The target was the chloroplastic ferredoxin-thioredoxin reductase catalytic chain from Mesangiospermae.

Target sequence: MTSTVTTTVGCGGLPVRPLSTATRGRPRRCAVRAQAAGADASNDKSVEVMRKFSEQYARRSNTFFCADKTVTAVVIKGLADHRDTLGAPLCPCRHYDDKAAEVAQGFWNCPCVPMRERKECHCMLFLTPDNDFAGKDQVISFEEIKEATSKF

Starting minibinder sequence: QLLPAFIFDDMPWKVVNTYYPYMEIDSNGIVRFEGQSETWRLLERKRHISKKGRPYSVLILRKL

In silico complex, binder last:
Amino acid sequence: MTSTVTTTVGCGGLPVRPLSTATRGRPRRCAVRAQAAGADASNDKSVEVMRKFSEQYARRSNTFFCADKTVTAVVIKGLADHRDTLGAPLCPCRHYDDKAAEVAQGFWNCPCVPMRERKECHCMLFLTPDNDFAGKDQVISFEEIKEATSKF
Amino acid sequence: QLLPAFIFDDMPWKVVNTYYPYMEIDSNGIVRFEGQSETWRLLERKRHISKKGRPYSVLILRKL
């Protein structure tokens, strides 16, 4: 019966079980990981990346976060979400007909051209010291961002 | 001068300030913007005074 060729066994046989569960499990397991764990952990990493970028760029550009850092937190979250979904930190504070085309062009990828050239931030993320809404901070913690964005 | 009124296509909420024109808030806390069909629920209003002494609010809205 080694030749149970019915192939079901055959020497080296291959598992009946794998076909039903193993195959389903592998693709399912990968997909599940991507849905459940990857998304949450990846977004937290992107939030931290964009938070550190924002602090560093505020210092380099001599700008400050909004007096109400809820604005700062929401914008950083928006940049992080675009980093995850589009692969680039496209400005979250504008409407686009085609986000992929805008990412490819790069004009509105943070720090956008208006910000680099004129210190004009449409999100009020980077504000010159004389701006009426500028705060005194160039720092924001990860916990502050999570708290400000947890209500949704 | 464009005041912060955020449109996040992939976010269920936005932050605006009270200098944003053409915003209406009804007695039930439902927010609408002129020329837009979307509606929002007001979750939070934080009141401030700007550096030049102008009162403003930051509003957190959830898309309905």

Every structure and every effect on binding described here was predicted by computation rather than measured.

The first variant combined F6M, I7V, S50T and V58I in the binder. F6 had packed against target V71, V75, C93 and C123, while I7 grazed the surface. S50 had contacted target D132 and F133, and V58 target D68 and V71. The set was predicted to impair binding. No reliable pose emerged, so the loss could not be traced to particular contacts.

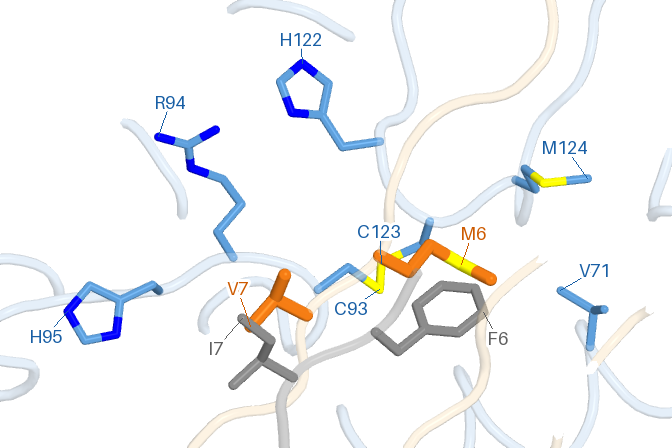
F6M and I7V near target V71, C93 and C123, with old side chains gray, new ones orange and target residues blue. Only one of the repeated predictions is pictured each time, with dashes for its possible hydrogen bonds; the text follows the consensus of the predictions, so the two can differ.

L2K and I7L altered the binder's first strand, where L2 had no consistent partner and I7 brushed target P92, C93 and R94. The pair was predicted to be neutral, and the starting design was retained. Neither new side chain gained contacts, suggesting that both were peripheral in this pose.

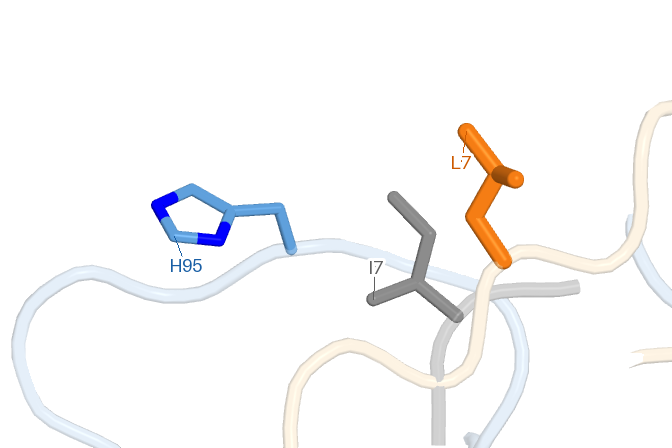
I7L beside target H95.

W13L replaced a loop residue lying against target V74 and F152, and E44R a fourth-strand residue salt-bridged to target K151. Predicted affinity rose, and this variant became the running best. L13 kept the F152 contact. R44 packed against target T70 and F152 and took over from binder K46 a salt bridge to target D68 and a hydrogen bond to T70. Arginine plausibly suited this site by combining positive charge with a long packing surface, although neither replacement was tested alone.

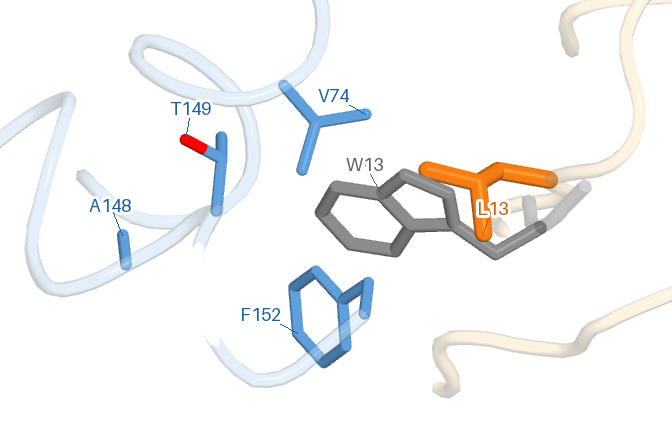
W13L among target V74, A148, T149 and F152.

Another variant carried L3F, F6H, L13I and S50D. L3, F6 and L13 had touched target F133, H122 and F152, respectively, and S50 had hydrogen-bonded to target D132. The result was a predicted loss. I13 reached target T70, V71 and V74, but H6 scarcely met H122, and D50 placed a negative charge beside D132. Repulsion between these carboxylates may have contributed.

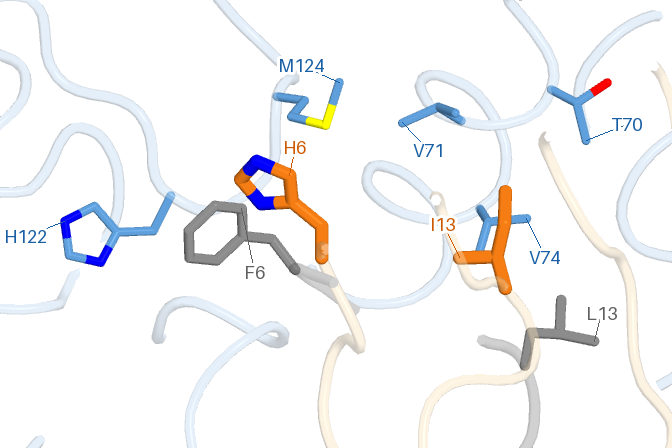
L13I and F6H near target T70, V71, V74 and H122, with the old binder overlaid on the new pose.

I7M, F8V, K51H and I60R were introduced together. I7 had been marginal, whereas F8 had rested on target V74, V75 and P92, and I60 on target T70 and F152. K51 had hydrogen-bonded to the target backbone at P129, N131, D132 and A134. The combination was predicted to be strongly deleterious and gave no dependable pose. Reduced hydrophobic packing and loss of the lysine's reach were both possible causes.

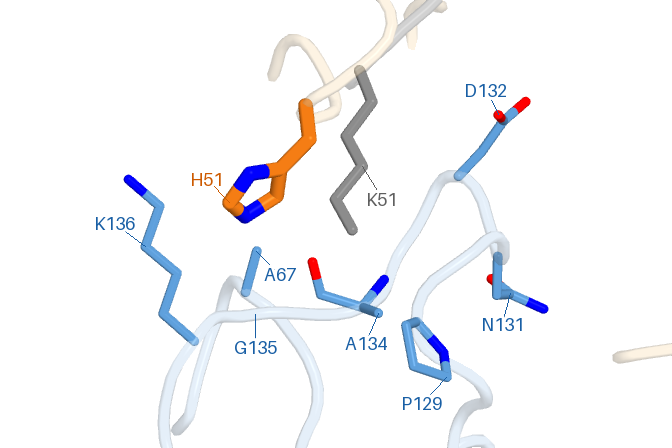
K51H beside target P129, N131, D132 and A134.

L3Y and F6E replaced first-strand residues that had contacted target F133 and H122, respectively. Predicted affinity was essentially unchanged, and neither was kept. In a shifted pose, Y3 lacked a steady partner and E6 only skimmed target C93 and R94, suggesting that the old contacts were dispensable at this stage.

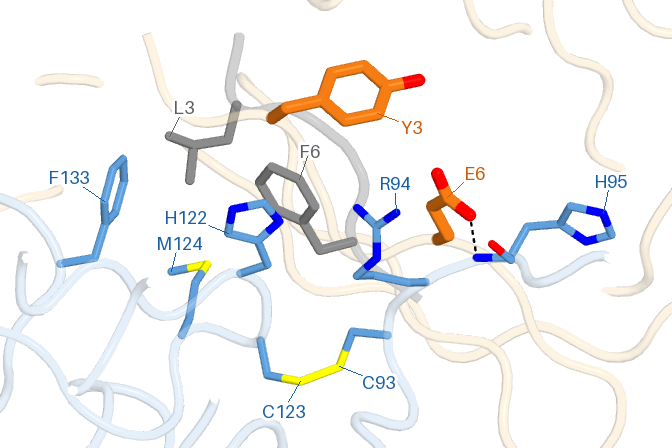
F6E and L3Y with target C93, R94, H122 and F133.

V58H changed a fifth-strand valine that had sat against target D68 and V71. It was predicted to destabilize the complex greatly. The histidine added a hydrogen bond to D68 and reached target M124, but the pose moved. The larger, polar ring probably fitted poorly in the valine's place.

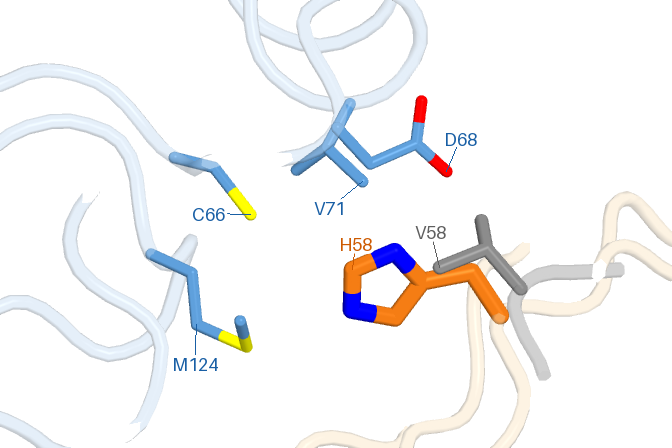
V58H among target C66, D68, V71 and M124.

F6L exchanged the ring that had touched target H122 for a smaller aliphatic group. No appreciable change in binding was predicted, and F6 stayed. L6 packed against target C93 and C123, while binder V58 lost target V71 and binder K51 lost its hydrogen bond to target A134. These changes may have offset one another.

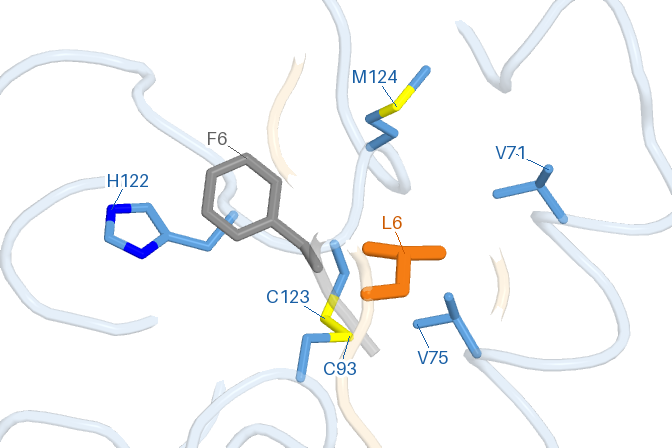
F6L near target C93, H122 and C123.

I7V shortened a side chain that had lightly touched target P92, C93 and R94. The replacement was predicted to be neutral and was not adopted. V7 grazed only C93, consistent with a position that contributed little packing.

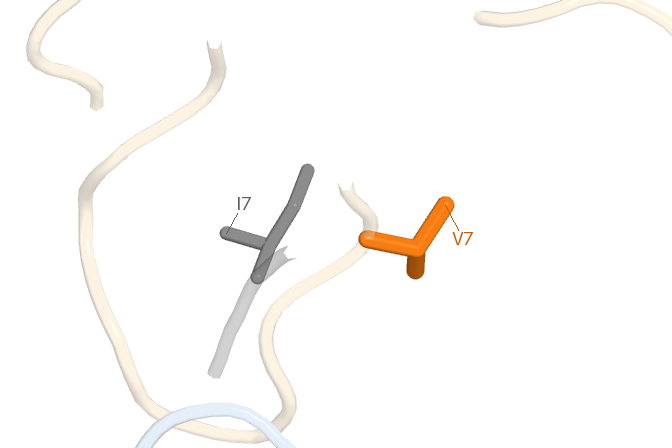
I7V with the old binder overlaid on the new pose and no target residue near enough to draw.

V58T put a hydroxyl in place of a methyl group in the valine contacting target D68 and V71. Predicted affinity fell. T58 kept both contacts and, like histidine, hydrogen-bonded to D68. Because threonine and valine are similar in size, the likely problem was polarity: the new bond may not have repaid the cost of removing water from the hydroxyl.

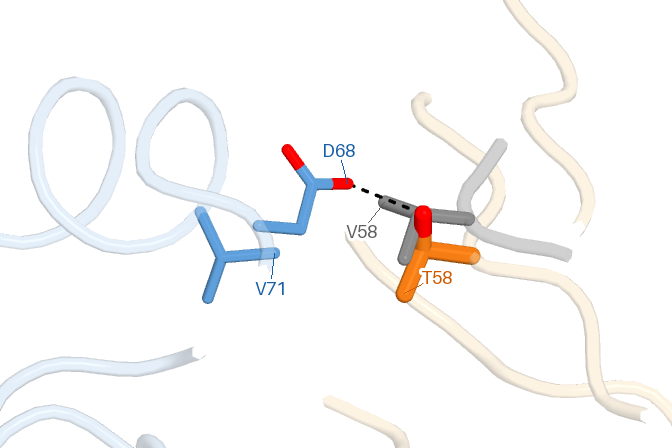
V58T beside target D68 and V71.

D9Q, S50H, K51R and R54F altered a set of polar contacts. D9 had hydrogen-bonded to target H95, while S50, K51 and R54 had converged on target D132, with R54 forming a salt bridge. A large predicted loss followed. Without a trustworthy pose, disruption around D132 remained only a plausible explanation.

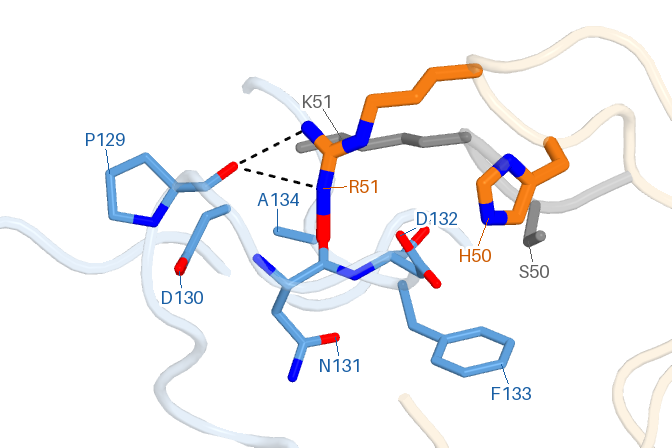
K51R and S50H beside the target loop from P129 to A134.

H48R replaced a fourth-strand histidine that had packed against and hydrogen-bonded to target D68. It was predicted to stabilize the complex greatly and was carried forward. R48 lay against target A67 and D68 without a salt bridge, and the pose shifted. Binder L2 now met target V74 and F152, and binder L3 met target C93, while binder F8 left target V74 and V75. The benefit may have come from this reseating of the first strand more than from the arginine's own contacts.

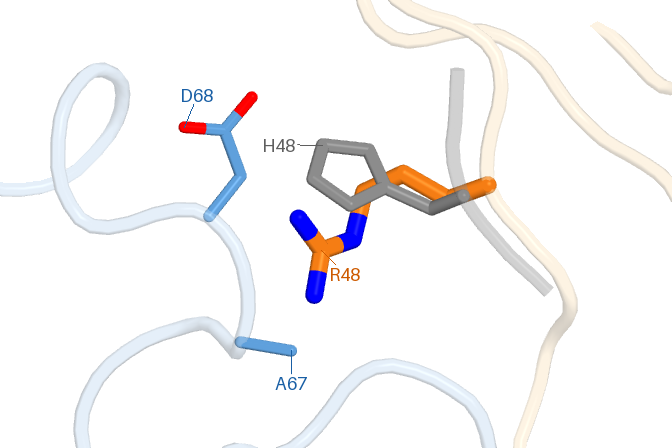
H48R beside target A67 and D68.

R44E and K46R were then paired on the fourth strand. R44 had engaged target D68, T70 and F152, whereas K46 had hardly reached D68. The variant was predicted to impair binding severely and could not be placed reliably. Glutamate probably removed the salt bridge and brought like charge near D68, although its effect was not isolated.

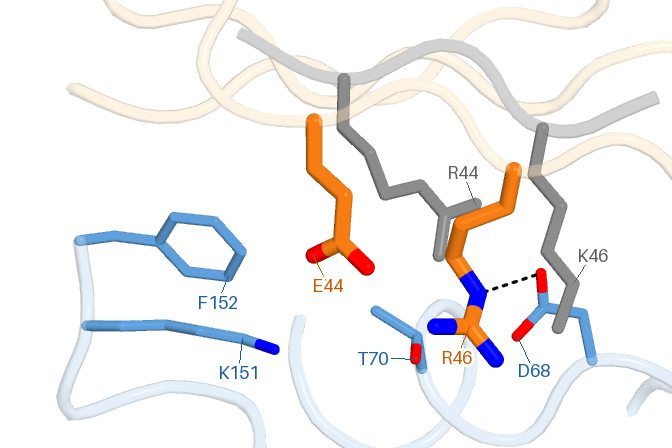
R44E and K46R with target D68, T70, K151 and F152.

L43I, K52L, Y56M and R62W followed. L43 and, marginally, R62 had touched target F152, K52 had contacted target D132, and Y56 had leaned on target F133. Predicted affinity fell sharply. The new residues kept these partners, and W62 packed more fully on F152. Binder Y19 lost a hydrogen bond to target E120, but the contacts did not readily explain so large a loss.

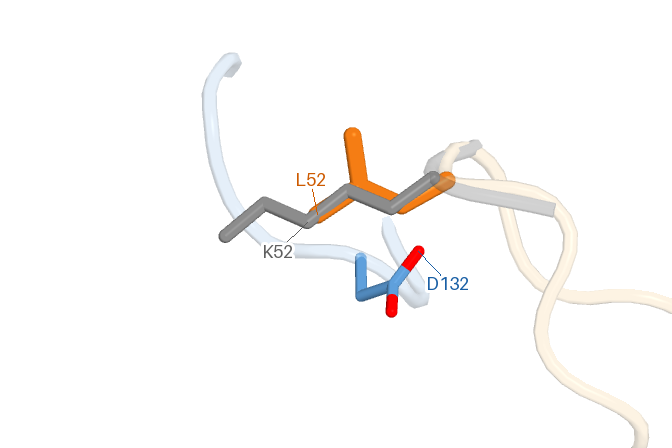
K52L beside target D132.

F8Y, Q36Y, L43R and K46R made up another variant. F8 had by then settled on target F133 and L43 lay on target F152, while Q36 and K46 grazed target H95 and D68, respectively. The set was predicted to be beneficial and became the running best. Y8 added a hydrogen bond to target D132, Y36 packed against H95, R43 retained F152, and R46 formed a salt bridge with D68. Any of these could have helped, and the presence of K46R here pointed to R44E as the likelier cause of that pair's earlier loss.

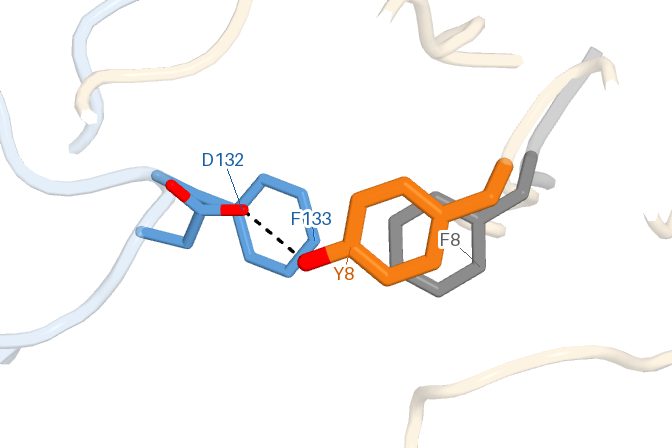
F8Y beside target D132 and F133.

V16I and R48H changed a loop residue touching target F133 and the arginine lying on target A67 and D68. Binding was predicted to stay about the same, leaving the running best in place. I16 kept F133 and H48 regained its hydrogen bond to D68, while binder Y8 lost its bond to target D132. The earlier advantage of R48 may therefore have depended on the surrounding sequence, or I16 may have compensated.

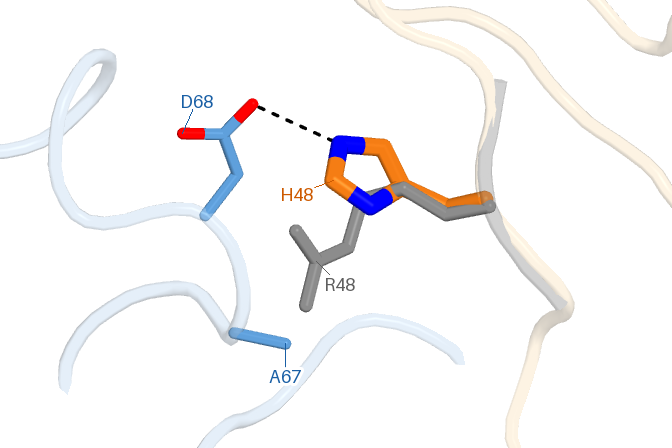
R48H beside target A67 and D68.

The best design overall carried F8Y, W13L, Q36Y, L43R, E44R, K46R and H48R. It showed a large predicted gain over the start, with a confidently modelled interface.

Final sequence: QLLPAFIYDDMPLKVVNTYYPYMEIDSNGIVRFEGYSETWRLRRRRRRISKKGRPYSVLILRKL

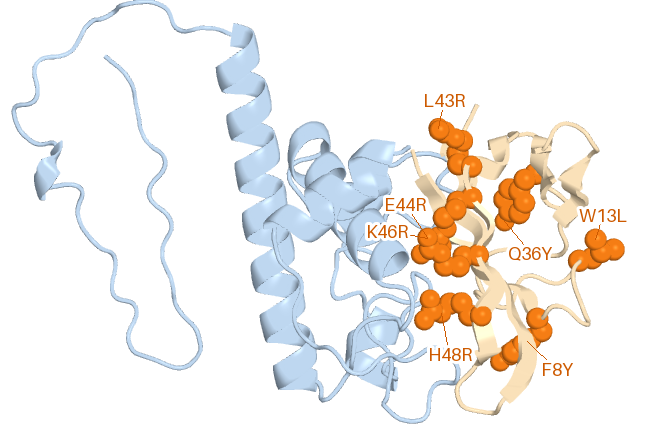
The final complex, with the target pale blue, the binder pale orange and side chains that differ from the start as orange spheres.

Overall, the predictions favored arginines at binder positions 44, 46 and 48 around target D68, although histidine could serve at 48 in one background. They favored hydrophobic residues at binder positions 2, 3, 4, 6 and 60 across target V71, V74, V75, C93 and F152. At target D132 and F133, the preferred design offered hydrogen bonds from Y8, S50, K51 and the K52 backbone, with packing from Y8, V16 and Y56, while its Y36 ring covered target H95. Small, nonpolar valine was preferred at binder position 58, where polar replacements were disfavored despite adding a hydrogen bond. On evidence from combined replacements only, the predictions also argued against acidic residues at binder positions 44 and 50, shrinking residue 8 while charging residue 60, and extensive changes from residues 50 to 56.